The target is Restriction system protein Mrr-like N-terminal domain-containing protein, a bacterial protein: MYPAYEEIQKPFLKEIIRRGGRTRPSDRNENGLSMYDALADYFNLSKEAREMTIYENGKARFKWHNMVRWVRNDCRKNGYLVSPSRHGIWEISEYGKRICK
The starting antibody, numbered sequentially along each chain, is the first parent sequence: VH: DVQLQESGPSLVKPSQTLSLTCSVTGDSISSNSWSWIRKFPGNRLEYMGYVIYKSNKYYNPSLKSRISITRDTSKNQYYLDLNSVTTEDTATYYCANGRLAYWGQGTLVTVSA VL: DIVLTQSPATLSVTPGNSVSLSCRASQSVDDYLHWYQQKSHESPRLLIKYASRLESGIPSRFSGSGSGTDFTLSINSVETEDFGMYFCQQSDELPRTFGGGTKLEIK

Co-folded model of the target and the binder:
Amino acid sequence: MYPAYEEIQKPFLKEIIRRGGRTRPSDRNENGLSMYDALADYFNLSKEAREMTIYENGKARFKWHNMVRWVRNDCRKNGYLVSPSRHGIWEISEYGKRICK
Amino acid sequence: DVQLQESGPSLVKPSQTLSLTCSVTGDSISSNSWSWIRKFPGNRLEYMGYVIYKSNKYYNPSLKSRISITRDTSKNQYYLDLNSVTTEDTATYYCANGRLAYWGQGTLVTVSA
Amino acid sequence: DIVLTQSPATLSVTPGNSVSLSCRASQSVDDYLHWYQQKSHESPRLLIKYASRLESGIPSRFSGSGSGTDFTLSINSVETEDFGMYFCQQSDELPRTFGGGTKLEIK
């Protein structure tokens, strides 16, 4: 079972903060986890949920990764992430830090 | 199944270096984060640090740069070196994975003259 | 460092009764608080992660609650195998820190 998109936002931003405020999604945290795996662990996603695959533009993608990328794009649009972003880097803005309280 | 096992001397003299090995089976040390934790007499636990293959290391500042954590991917092992030990370093030492979900059995190291 | 204070230090209980163990953090750790059991001569065993999420393979009589600074581990209908030490551990800030533990013993 997946969390609602609204439930992902705060944990997503907080994970970036814990990494020093910027990260690549594939960078590993202190637990050895990517952004996707760290959030999956946080929400206690089952193996089946983590591995569920969807097709997008002719490519197979994990549904969970797609959901996290959607949340990232929404956060960027709302000013919670630095925009424009450096290629491949997710960075929290000062505004994003304030709304994580 | 992931299994971790500590090995090394059970007795170390003051001022020497305490050196321990953690042997990992059921997972590759290049794919996770790997930690050392110790438990003092009286049940106080202290997180010592971690290593990630080809990436970051972390050492608890309380160890005052006496600590070094290294790895050997060919042996699927990682190591703890603690320099200049005193009797206050007497503890049971554990290795564990990054989530601290899998722990070794622990090894008691006594520091005494 | 974030200090975790556990109370009581010792808790005596008759099997079949329910208990609650407390962990208080010196500053908010959100829900990045985890609970471990350690029986004599054994390694710590993860019971609860992220304040309230039961680790796979752990009996449902264990549950966790709280967020921020005040956390509770509850054991419904204590079994004889549950006696031992219980530690809380925070992962919100490095270094990770542990509480001083609560000893659960038979009454």
All structures and all changes in binding described here were computed with a structure prediction model; none was measured in the lab.

The first variant changed light tyrosine 50 to arginine. Tyr50 sits in CDR-L2, where it hydrogen-bonded to target Asp41 and lay against Asp41 and Tyr42. The variant was much less likely to bind, by the model, so the parent sequence was kept. No reliable arrangement of the complex came back, so any new contacts are unknown. A likely reason is the loss of the aromatic ring, which arginine's positive charge near Asp41 did not make up for.

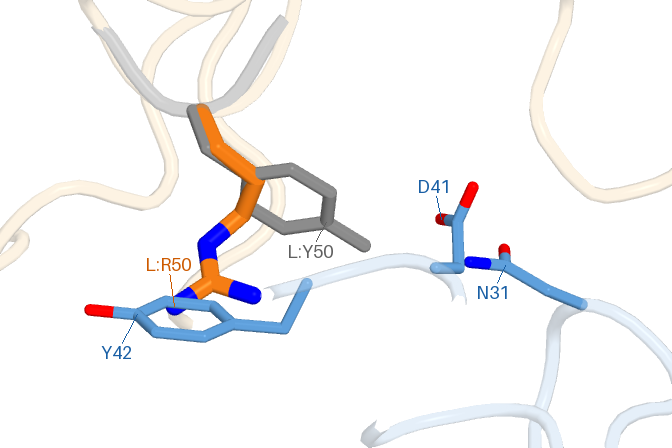
Light tyrosine 50 to arginine, with the variant laid onto the earlier design's pose: old side chain gray, new one orange, and target residues Asn31, Asp41 and Tyr42 blue. Only one of the repeated predictions is pictured each time, with dashes for its possible hydrogen bonds; the discussion ignores those that don't recur across predictions.

Next came light arginine 53 to isoleucine, also in CDR-L2. The Arg53 side chain hydrogen-bonded to the backbone of target Tyr42 and packed against that residue. Predicted affinity fell sharply, and the parent sequence stayed. The model could not settle on a binding pose. Isoleucine is greasy and cannot form a side-chain hydrogen bond, which may be what cost the variant.

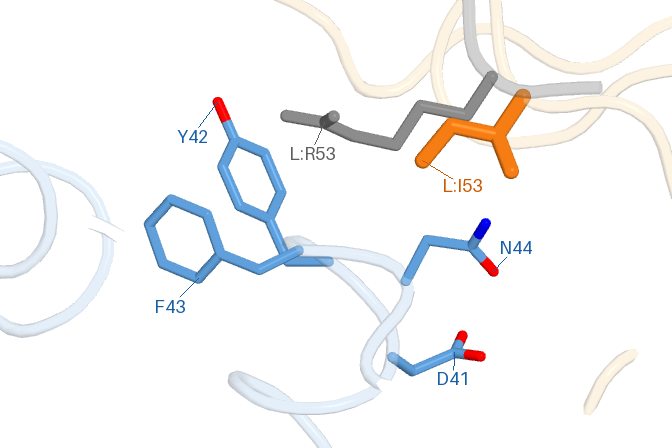
Light arginine 53 to isoleucine, shown with target residues Asp41, Tyr42, Phe43 and Asn44.

The following variant took heavy asparagine 32 to glycine. Asn32, in CDR-H1, made only slight contact with target Asn31 and Gly32. This variant ranked far worse than the parent sequence and was dropped. With no trustworthy pose to inspect, and so little contact beforehand, the interface does not explain the size of the drop.

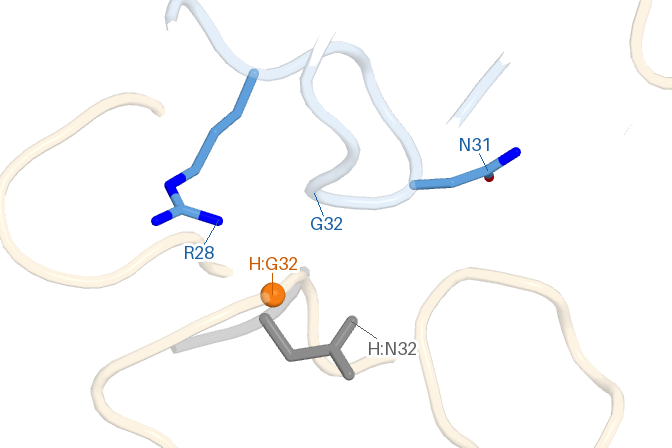
Heavy asparagine 32 to glycine, shown with target residues Arg28, Asn31 and Gly32.

In CDR-L3, light arginine 96 was changed to phenylalanine. Arg96 had hydrogen-bonded to target Asn31. The variant was predicted to bind much worse, leaving the parent sequence unchanged. Its contacts could not be read with any confidence. Phenylalanine brings a ring but no side-chain hydrogen bond, a plausible cause of the loss beside a polar asparagine.

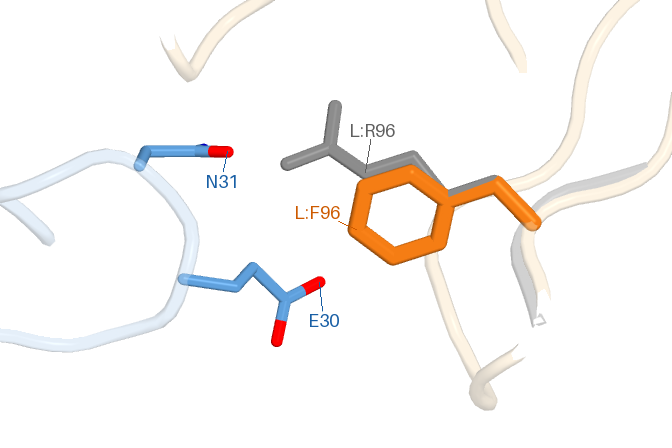
Light arginine 96 to phenylalanine, with the variant laid onto the earlier design's pose, and target residues Glu30 and Asn31.

Two replacements then came together: heavy glycine 98 to aspartate, in CDR-H3, and light aspartate 31 to valine, in CDR-L1. Gly98 lightly touched target Glu30 and Asn31, while light Asp31 hydrogen-bonded to Tyr42 and packed on it. By the model, the pair was far less likely to bind, and neither change was kept. No dependable pose emerged. Valine cannot replace the hydrogen bond to Tyr42, and a new negative charge near Glu30 may also have hurt; the two effects cannot be separated.

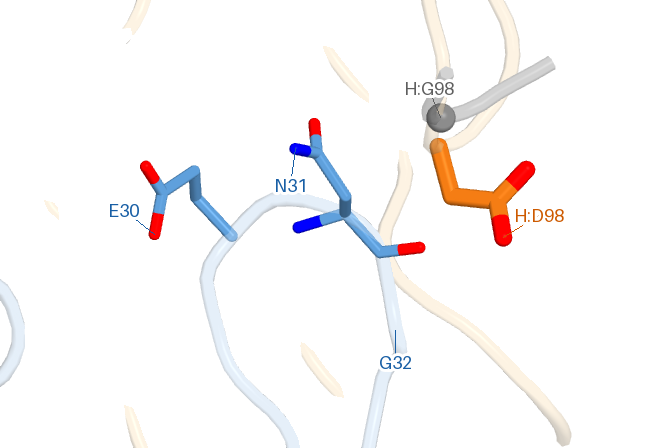
Heavy glycine 98 to aspartate, shown with target residues Glu30, Asn31 and Gly32.

Another pair joined heavy glycine 98 to tyrosine with light tyrosine 50 to lysine. The glycine's contact with target Glu30 and Asn31 was slight; light Tyr50 carried the hydrogen bond to Asp41 and the packing on Asp41 and Tyr42. The pair ranked far worse, so the parent sequence stood. The model again offered no firm placement. Lysine, like arginine before it, lacks the aromatic ring, though the bulky tyrosine at heavy 98 could equally be to blame.

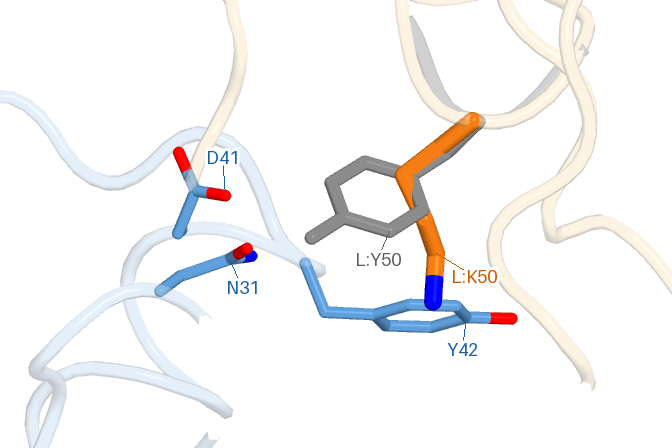
Light tyrosine 50 to lysine, with the variant laid onto the earlier design's pose, and target residues Asn31, Asp41 and Tyr42.

A single replacement followed in CDR-H3: heavy arginine 99 to glutamate. Arg99 packed on target Asn31 and formed a salt bridge with Asp41. Predicted affinity dropped by a wide margin, and the arginine was retained. The new contacts could not be resolved. Glutamate reverses the charge, so attraction to Asp41 would probably have become repulsion.

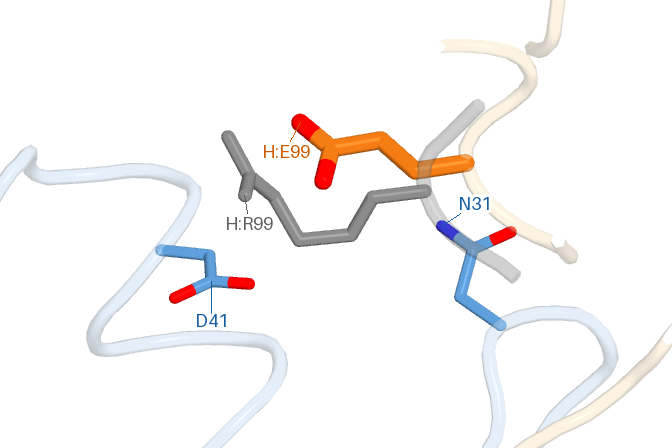
Heavy arginine 99 to glutamate, shown with target residues Asn31 and Asp41.

The next variant combined heavy glycine 98 to alanine with light tyrosine 32 to glutamine. Gly98 was in slight contact with target Glu30 and Asn31. Light Tyr32, in CDR-L1, hydrogen-bonded to Arg18 and packed on Arg18 and Tyr42. The variant was predicted to bind far worse and was not carried forward. Its pose was too uncertain to interpret. Since alanine adds very little bulk, losing the tyrosine's ring is the likelier cause, but the pair does not prove it.

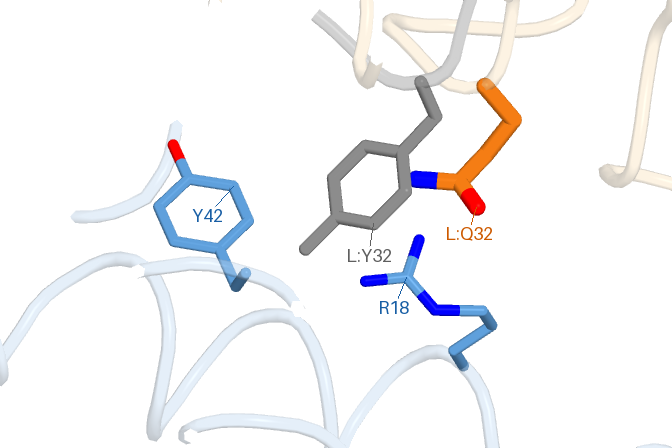
Light tyrosine 32 to glutamine, shown with target residues Arg18 and Tyr42.

Heavy tyrosine 50 to histidine, in CDR-H2, was then paired with heavy glycine 98 to histidine. Heavy Tyr50 packed on target Glu30, and Gly98 lightly touched Glu30 and Asn31. This double variant ranked far below the parent sequence, which remained in place. No confident contacts were available. Histidine's smaller ring may have covered Glu30 less well, though the share of each replacement is unknown.

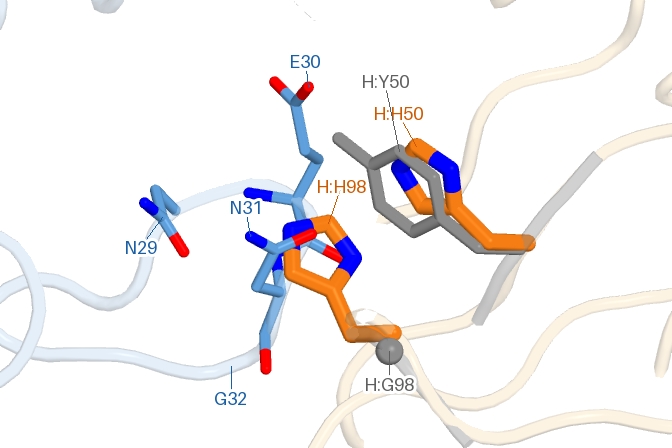
Heavy glycine 98 to histidine and heavy tyrosine 50 to histidine, with the variant laid onto the earlier design's pose, and target residues Asn29, Glu30, Asn31 and Gly32.

Heavy glycine 98 to glutamine came with light tyrosine 32 to glutamate. The old contacts were the glycine's slight touch on target Glu30 and Asn31, and the tyrosine's hydrogen bond to Arg18 with packing on Arg18 and Tyr42. By the model, this variant was much less likely to bind, and the parent sequence was kept. The complex could not be placed reliably. Glutamate's charge is opposite to that of Arg18, so charge alone does not account for the result; the lost ring might.

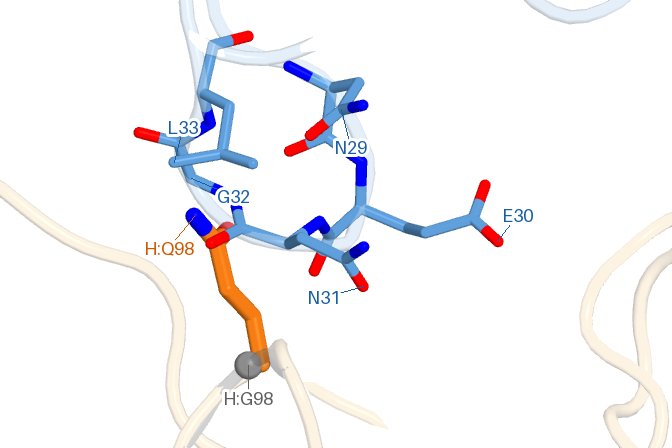
Heavy glycine 98 to glutamine, with the variant laid onto the earlier design's pose, and target residues Asn29, Glu30, Asn31, Gly32 and Leu33.

In CDR-H2, heavy tyrosine 53 was changed to aspartate. Tyr53 had made no lasting contact with the target. The variant ranked better, and it became the new parent sequence. Asp53 now lightly touched target Arg28, and the attraction between opposite charges is a reasonable explanation.

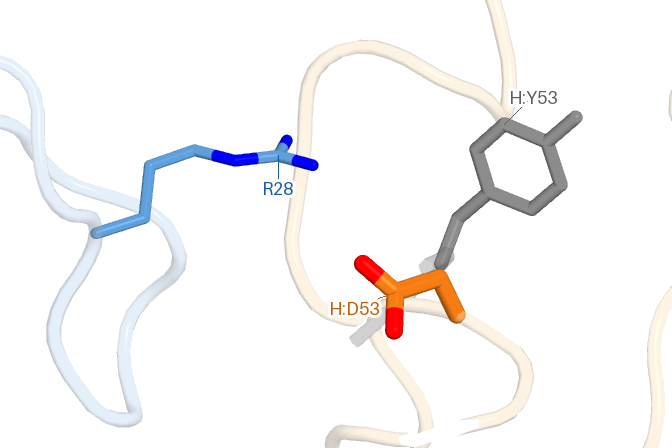
Heavy tyrosine 53 to aspartate, shown with target residue Arg28.

On this parent sequence, heavy serine 33 to histidine, in CDR-H1, was joined by heavy asparagine 56 to tyrosine, in CDR-H2. The Ser33 side chain hydrogen-bonded to the backbone of target Glu30, and the residue packed on Asn31; Asn56 only grazed Arg28. The pair was predicted to bind far worse, so Asp53 alone was carried on. The pose was not dependable. Both new side chains are much larger, and crowding is a possible cause.

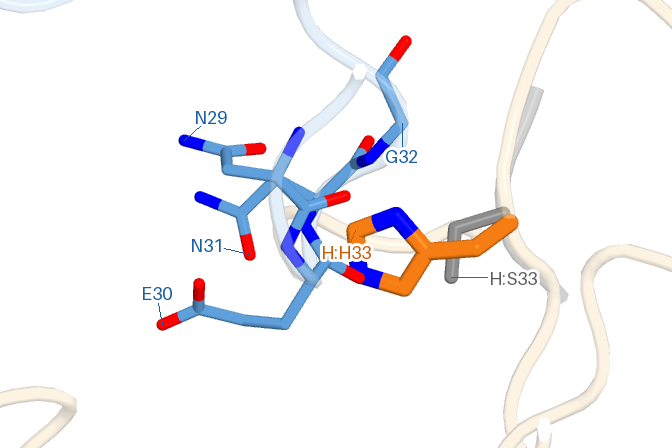
Heavy serine 33 to histidine, with the variant laid onto the earlier design's pose, and target residues Asn29, Glu30, Asn31 and Gly32.

Heavy serine 31 to glutamate, in CDR-H1, was next combined with light tyrosine 32 to glutamate. Ser31 slightly touched target Arg28 and Gly32, while light Tyr32 packed on Arg18. Predicted affinity fell heavily, and the parent sequence did not change. No clear interface was returned. Both glutamates were introduced near arginines, so simple charge matching does not explain the loss; the missing aromatic ring may contribute.

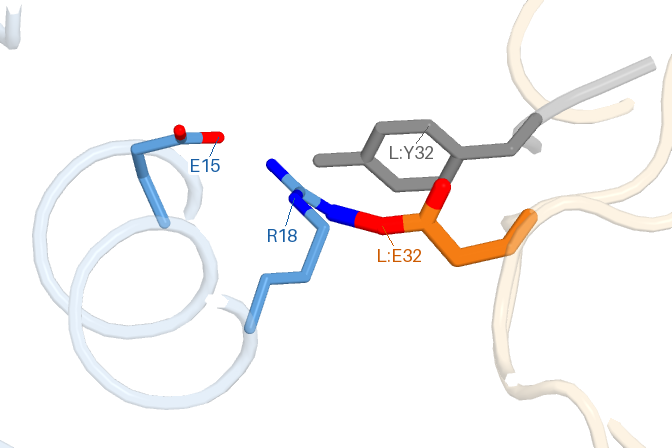
Light tyrosine 32 to glutamate, shown with target residues Glu15 and Arg18.

Light arginine 96 to phenylalanine was tried again, now alongside heavy Asp53. Arg96 still hydrogen-bonded to target Asn31. The variant again ranked far worse and was set aside. Its contacts remained unreadable, and the same inference applies: phenylalanine cannot supply the lost polar contact.

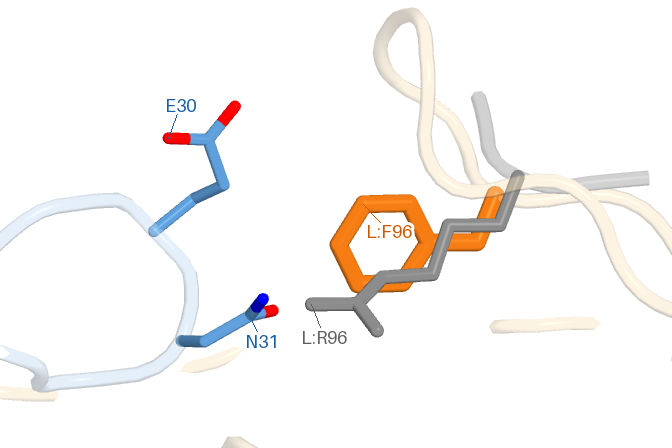
Light arginine 96 to phenylalanine, shown with target residues Glu30 and Asn31.

Heavy asparagine 32 to glycine also returned, this time with light leucine 94 to lysine, in CDR-L3. Asn32 lightly touched target Arg28, Asn31 and Gly32; Leu94 had no steady contact. The pair was far more likely to bind, by the model, and both replacements entered the parent sequence. Heavy Gly32 made a backbone hydrogen bond to Arg28, and light Lys94 packed on Glu30. The unchanged light Arg96 also packed on Glu30 and gained a side-chain hydrogen bond to its backbone. Opposite charges at Lys94 and Glu30 probably helped, but no variant separated the two replacements on this parent sequence.

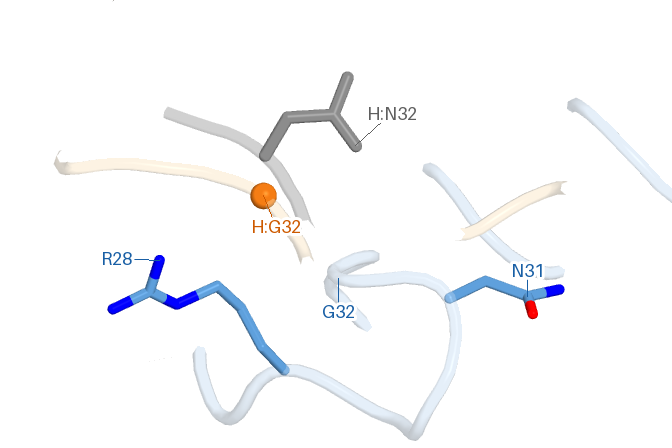
Heavy asparagine 32 to glycine, shown with target residues Arg28, Asn31 and Gly32.

Heavy glycine 98 to methionine was then paired with light arginine 53 to isoleucine. Gly98 lightly touched target Glu30 and Asn31. Arg53 hydrogen-bonded to the backbone of Tyr42 and packed on Tyr42 and Phe43. The variant ranked worse, though not drastically so, and the parent sequence was kept. Met98 held no steady contact, and Ile53 packed on Asn44 instead. Light Tyr32 gained packing on Tyr42, but heavy Ser30 lost its backbone hydrogen bond to Arg28, heavy Arg99 its packing on Leu33, and light Lys49 its packing on Asn44. Isoleucine's inability to replace the arginine's hydrogen bond probably contributed.

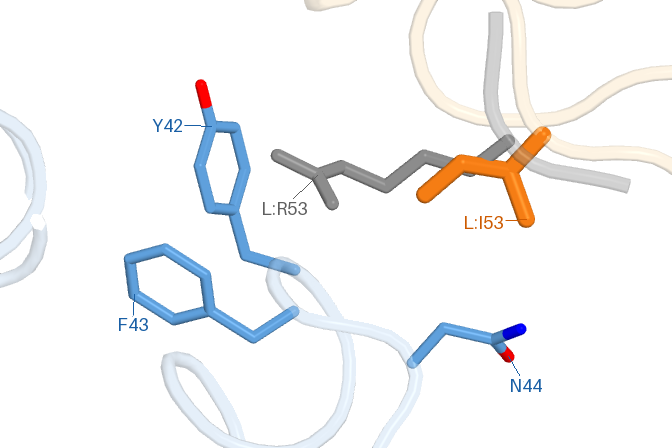
Light arginine 53 to isoleucine, shown with target residues Tyr42, Phe43 and Asn44.

Another variant joined heavy arginine 99 to asparagine with light aspartate 30 to glutamate, in CDR-L1. Arg99 packed on target Asn31, Leu33 and Asp41 and formed a salt bridge with Asp41; light Asp30 formed one with Lys14. The pair was predicted to bind far worse, and neither replacement was kept. Glu30 preserved the salt bridge to Lys14, but Asn99 only brushed Asn31 and Asp41. Also lost were heavy Gly32's backbone hydrogen bond to Arg28, heavy Ile52's packing on Arg28, and light Arg96's hydrogen bond to the backbone of Glu30. Asparagine is shorter and uncharged, so the missing salt bridge to Asp41 is the likeliest reason.

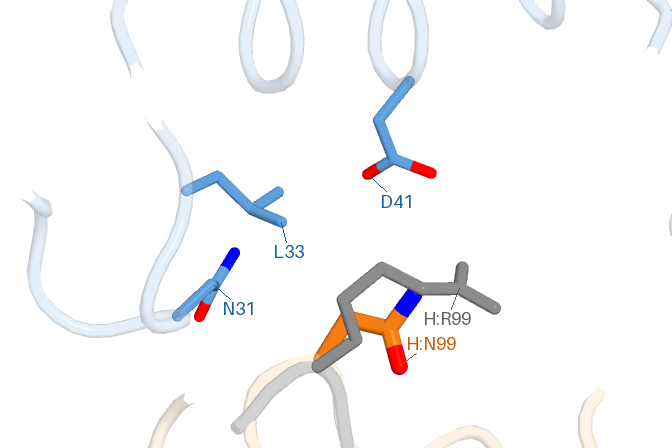
Heavy arginine 99 to asparagine, shown with target residues Asn31, Leu33 and Asp41.

The best design overall was therefore the parent sequence carrying heavy Asp53, heavy Gly32 and light Lys94, predicted to bind far better than the starting antibody: VH: DVQLQESGPSLVKPSQTLSLTCSVTGDSISSGSWSWIRKFPGNRLEYMGYVIDKSNKYYNPSLKSRISITRDTSKNQYYLDLNSVTTEDTATYYCANGRLAYWGQGTLVTVSA VL: DIVLTQSPATLSVTPGNSVSLSCRASQSVDDYLHWYQQKSHESPRLLIKYASRLESGIPSRFSGSGSGTDFTLSINSVETEDFGMYFCQQSDEKPRTFGGGTKLEIK

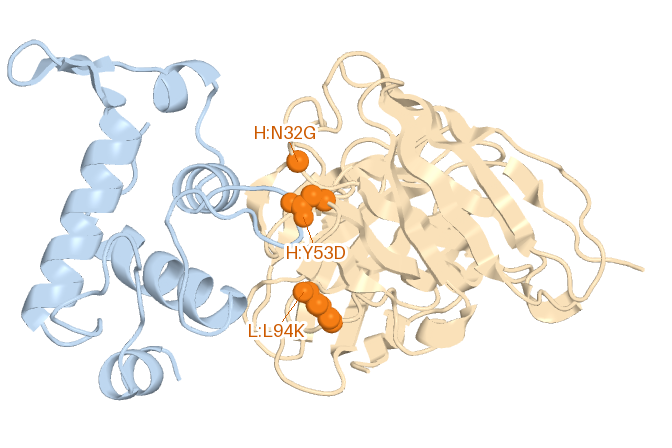
The whole final complex, with the target pale blue, the antibody pale orange, and the side chains that differ from the start as orange spheres.

For this target, the predictions favor matching charge to charge while keeping the aromatic and hydrogen-bonding side chains already in place. Heavy 99 calls for arginine, facing target Asp41; glutamate failed alone, and asparagine failed beside a second change. Heavy 53 suits aspartate, which forms a salt bridge with Arg28 in the final model. Light 94 appears to suit lysine near Glu30, and heavy 32 glycine near Arg28, but that gain was shared, and glycine 32 alone did badly in the starting antibody.

On the light chain, arginine is favored at 96 and 53, where phenylalanine and isoleucine respectively gave up polar contacts. Tyrosine is favored at 50, against Asp41 and Tyr42, and probably at 32, against Arg18, although every change at 32 had a partner. An acidic residue at light 30 keeps the salt bridge to Lys14.

What the predictions advise against is trading these side chains for ones that merely look compatible in charge, or adding side chains at heavy 98. Six different replacements of that glycine all appeared in variants that ranked worse, but always with another change, so the case for glycine is suggestive, not settled. The same caution covers heavy Ser33, heavy Tyr50 and light Asp31, each changed only in company.